User: The target is a resolvase HTH domain-containing protein from an uncultured Gammaproteobacteria bacterium: MDEIKQLKKQTKLMRKKRYYKSKLEPKRSKLLLMHSKGASIAEIQRWLLSERIKVNYSTVYRFIKG

The starting binder is a nanobody, numbered sequentially along its chain: EVQLAESGGGLVEPGGSLRLSCAASGRTSDIYPMGWGRQAPGKQRELVATIYSNGYTVYVDSVKGRFTISRDNAKNTVYLQMNSLKPEDTAVYYCNARYQPGRYSEGESWGQGTQVTVSS

Where do they meet?

Advisor: On a mostly helical face of the target, including L32, H35, S36, Y57, Y61, I64 and K65. The binder's CDR2 lies over L32 and S36, CDR1 meets H35, and CDR3 reaches from H35 to Y57. All structures and binding effects here are computational predictions, not measurements. Each variant is compared with the reference, the best design so far.

User: What does Y52F do in the binder's CDR2?

Advisor: It is predicted to be harmful. Y52 sits against the target's L32, H35 and I64, hydrogen bonding to H35 and the backbone of L32 and S36. Phenylalanine lacks the hydroxyl, which may be why the variant has no reliable pose.

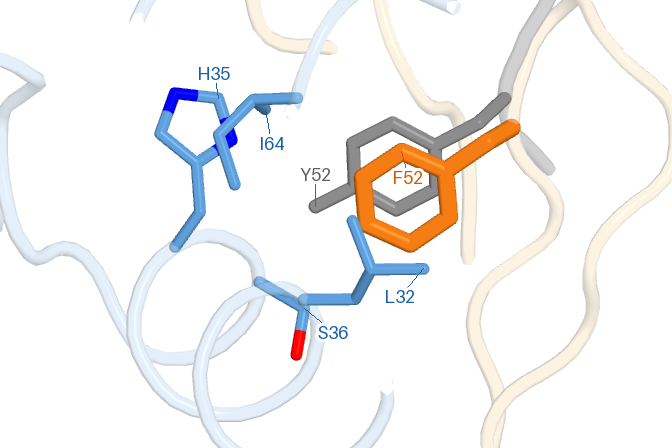
Y52F near target L32, H35, S36 and I64, with the old side chain gray, the new one orange and target residues blue. Only one of the repeated predictions is pictured each time, with dashes for its possible hydrogen bonds; the description keeps to bonds found in a majority of the models.

User: And T50A+Y52F+S53R+Y56H, all in CDR2?

Advisor: This is a better predicted binder and becomes the reference. F52 keeps the nonpolar contacts without the hydrogen bonds. H56 touches the target's R28 as well as L32, A50 eases away from S36, and R53 only grazes K65 and G66. The binder's L47 gains contact with K37, while its Y32 loses H35 and Y61. No single substitution can take the credit, but the effect of F52 evidently depends on its neighbors.

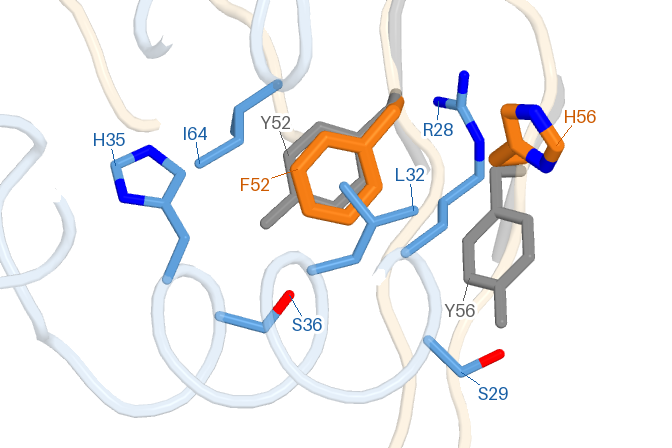
Y52F and Y56H with target R28, S29, L32, H35, S36 and I64.

User: What about Y104V in CDR3?

Advisor: Predicted binding is much weaker. Y104 rests against the target's Y57, and small, branched valine probably cannot replace that aromatic surface. No dependable pose emerges.

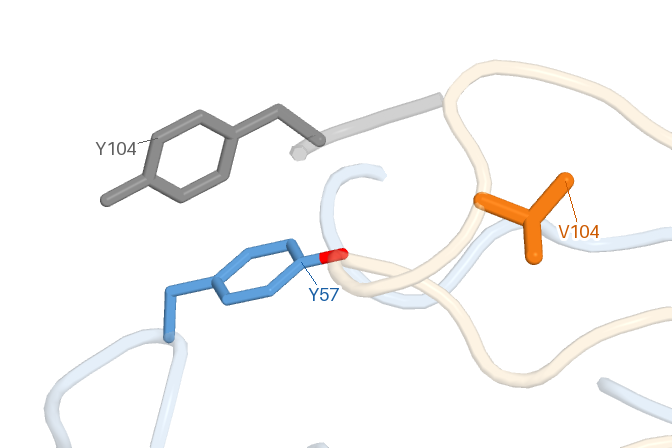
Y104V overlaid on the reference pose, with target Y57.

User: How does R98N, also in CDR3, fare?

Advisor: It is far inferior by the score. R98 hydrogen bonds to the backbone of the target's H35 and touches G38. Asparagine is neutral and likely too short to reach, and the binder's placement becomes uncertain.

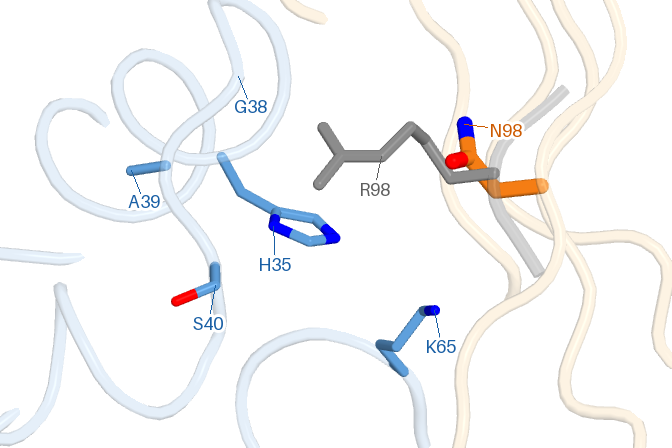
R98N overlaid on the reference pose, with target H35, G38, A39, S40 and K65.

User: What happens with V58A in CDR2?

Advisor: It is computed to be strongly unfavorable. V58 nestles against the target's L32 and L33. Removing two methyl groups plausibly leaves that hydrophobic patch underfilled, though the pose is too uncertain to show it.

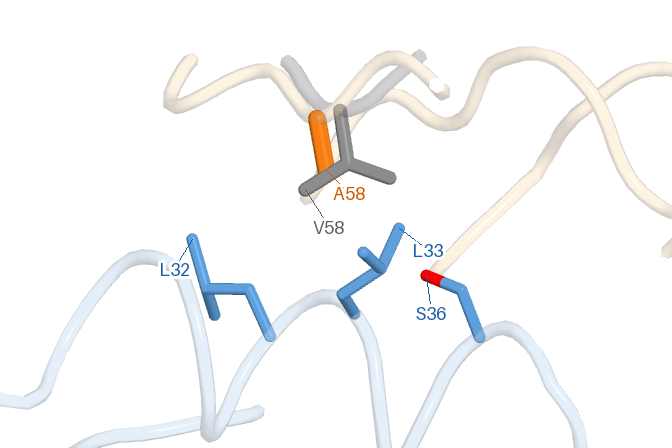
V58A with target L32, L33 and S36.

User: And F52I+H56K+V58T+Q100L?

Advisor: That is a much poorer predicted binder, with no settled pose. It changes three CDR2 residues that touch the target's L32, and removes the hydrogen bond from Q100 in CDR3 to the target's Y57. Their individual effects cannot be separated.

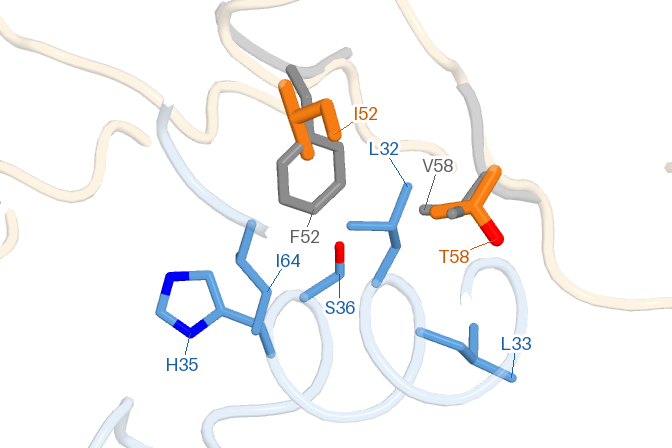
F52I and V58T overlaid on the reference pose, with target L32, L33, H35, S36 and I64.

User: What does V58L do?

Advisor: It is predicted to be very harmful and yields no trustworthy pose. Leucine is hydrophobic too, but longer and differently branched. Together with the alanine result, this suggests that the space beside the target's L32 and L33 suits valine's size and shape.

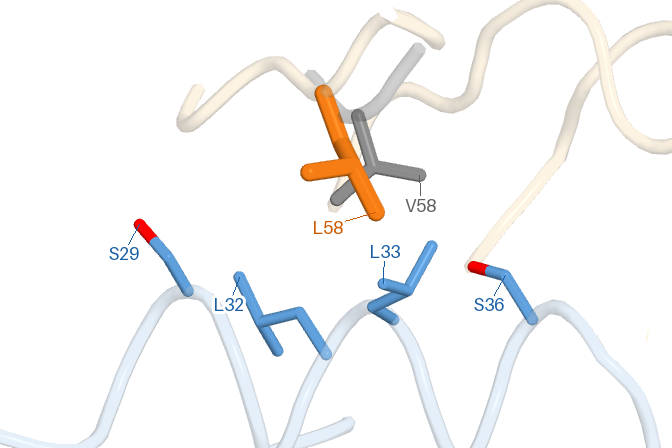
V58L with target S29, L32, L33 and S36.

User: How about A50S+F52R+R53H+R98Q?

Advisor: Predicted binding is far weaker, and the pose is unresolved. The set puts a charge where F52 meets the target's L32 and I64, removes the arginine that bonds to H35's backbone, and alters light contacts at binder positions 50 and 53. Any of these could contribute.

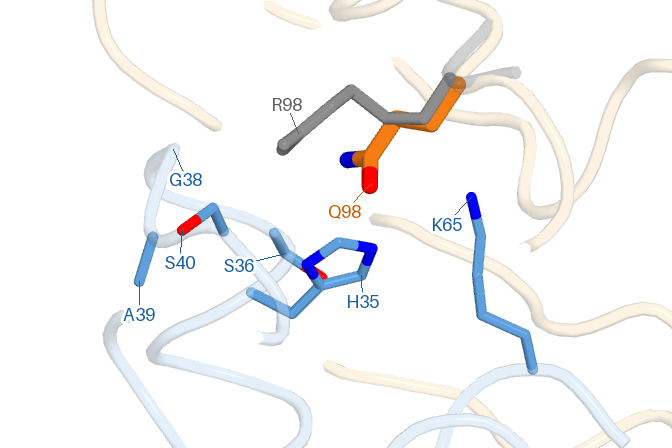
R98Q overlaid on the reference pose, with target H35, S36, G38, A39, S40 and K65.

User: What about P33Y in CDR1?

Advisor: By the score it is greatly inferior. Compact P33 lies against the target's H35. Tyrosine may crowd that spot or loosen the loop, but there is no reliable pose to tell which.

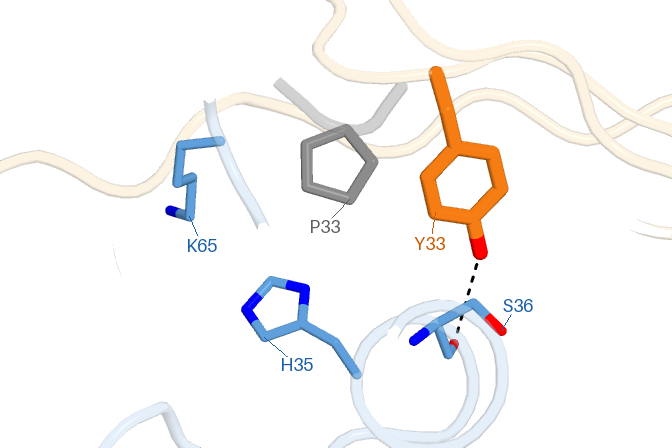
P33Y with target H35, S36 and K65.

User: And Y59R in CDR2?

Advisor: It is predicted to be harmless, with about the same result, so the reference stays. Y59 only brushes the target's L33, and R59 makes no lasting contact, as fits a peripheral position.

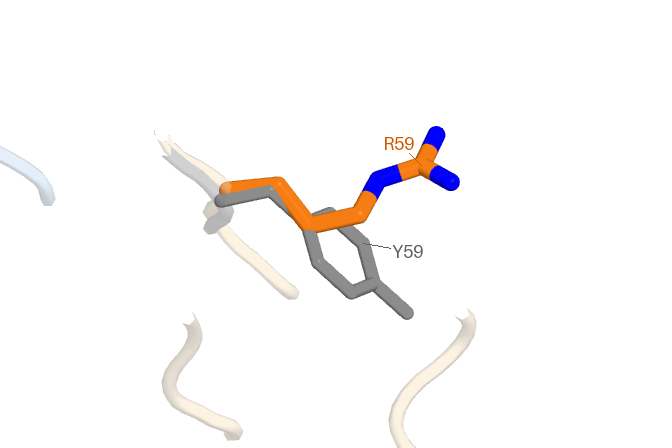
Y59R, with no target residue close enough to draw.

User: What does Y32W do in CDR1?

Advisor: Predicted binding is stronger, and this becomes the reference. Either ring merely grazes the target's K65, so the benefit seems indirect. The binder's R98 now lies against H35, Q100 hydrogen bonds to K65, and R103's backbone bonds to Y57, although F52 loses contact with H35. The larger ring may reposition CDR3.

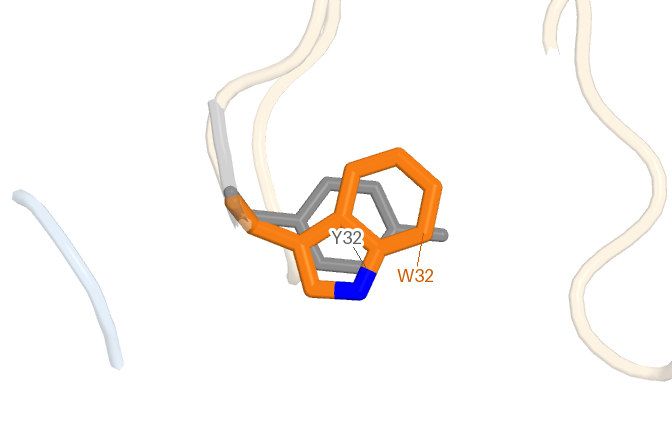
Y32W, with no target residue close enough to draw.

User: How does R98K compare?

Advisor: It is a poorer predicted binder. Lysine still touches the target's H35 but loses G38 and the hydrogen bonds to the H35 and A39 backbone. The new bonds from the binder's Q100 and R103 also vanish. Positive charge alone appears insufficient without arginine's branched set of hydrogen bond donors.

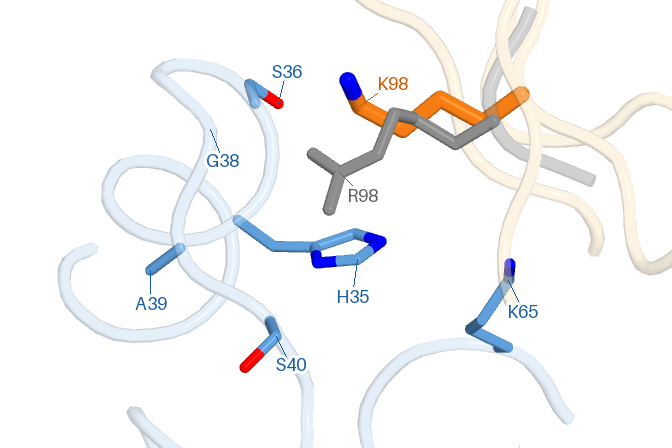
R98K with target H35, S36, G38, A39, S40 and K65.

User: And P33A+F52W+R98I+Y104L?

Advisor: The combination is computed to be highly unfavorable, with no convincing pose. It changes contacts with the target's H35, L32 and Y57 at once. Isoleucine cannot make R98's side-chain hydrogen bonds, but the cost cannot be assigned to one substitution.

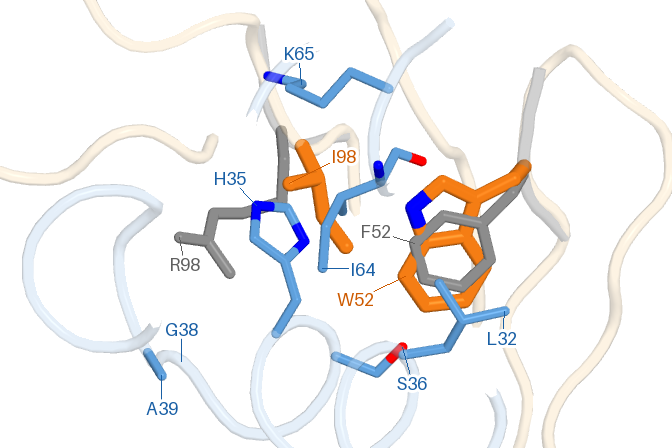
F52W and R98I overlaid on the reference pose, with target L32, H35, S36, G38, A39, I64 and K65.

User: What about P101V in CDR3?

Advisor: It is predicted to be helpful and is carried into the reference. Neither residue holds a steady target contact, so replacing rigid proline may let the loop settle differently. The binder's W32 backbone and P33 now engage the target's K65, and R98 adds a hydrogen bond to H35. In exchange, binder D30 and Q100 lose their bonds to Y61 and Y57 respectively, and R98 leaves G38.

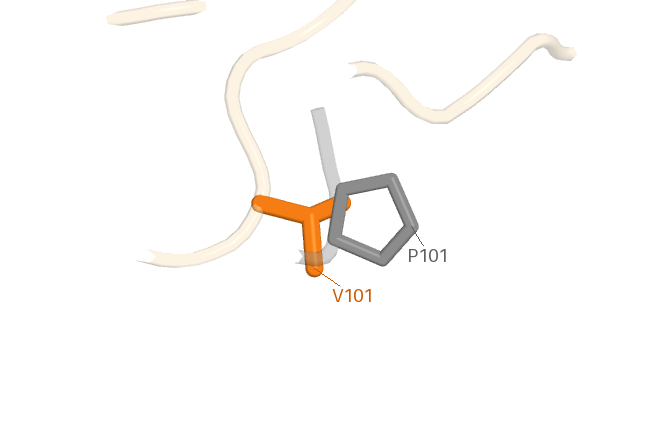
P101V, with no target residue close enough to draw.

User: How does P33G+R98K+Y99R+R103K fare?

Advisor: It is a far poorer predicted binder and lacks a stable pose. P33 and R98 both engage the target's H35 and K65, whereas Y99 only skims K65 and R103 skims Y61. R98K is already unfavorable alone in an earlier reference, but the others may add to the loss.

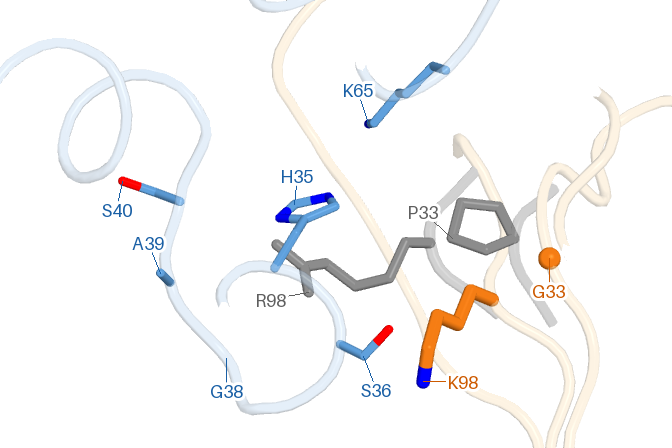
R98K and P33G with target H35, S36, G38, A39, S40 and K65.

User: And Y99R by itself?

Advisor: It is computed to be strongly unfavorable. Both side chains just skim the target's K65, so direct contacts explain little. The binder loses P33's contact with K65, one R98 hydrogen bond to H35 and Y104's backbone bond to Y57, while R98 gains G38 and Q100 gains Y61. Extra positive charge near K65 might disturb the loop.

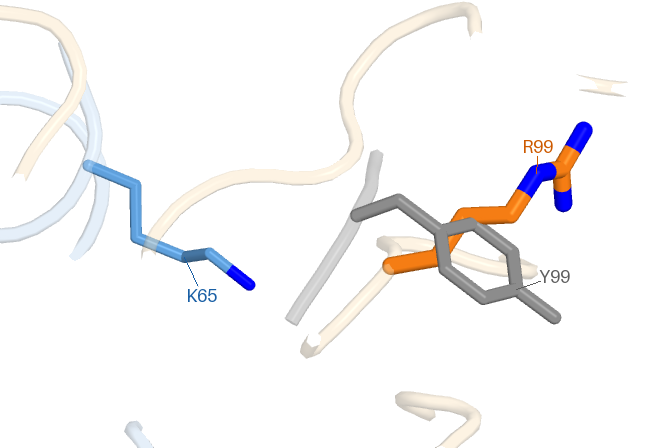
Y99R with target K65.

User: Which design is best overall?

Advisor: The one carrying Y32W+T50A+Y52F+S53R+Y56H+P101V. It is far superior to the start by the score, though its predicted interface is only moderately confident.

Its sequence is: EVQLAESGGGLVEPGGSLRLSCAASGRTSDIWPMGWGRQAPGKQRELVAAIFRNGHTVYVDSVKGRFTISRDNAKNTVYLQMNSLKPEDTAVYYCNARYQVGRYSEGESWGQGTQVTVSS

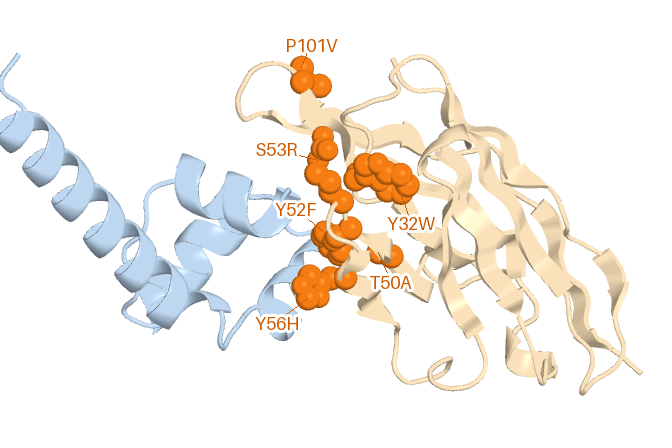
The whole final complex, with the target pale blue, the binder pale orange and side chains that differ from the start as orange spheres.

User: What does this target want from a binder?

Advisor: The predictions favor covering the target's L32 with an aromatic ring at binder position 52 and valine at 58, with H56 alongside reaching R28. Around the target's H35 and K65, they favor compact P33 and an arginine at 98 that can bond to the H35 and A39 backbone. The binder's E106 also hydrogen bonds to H35 and forms a salt bridge with K65, though no variant tests it. Aromatic Y104 covers the target's Y57 and Y61 and hydrogen bonds to R62. W32 and V101 appear to help indirectly, through loop shape.

The predictions argue against replacing R98, even with lysine, resizing V58, putting a bulky ring at 33, shrinking Y104 or placing arginine at 99. They also disfavor removing the hydroxyl at 52 without the accompanying CDR2 substitutions.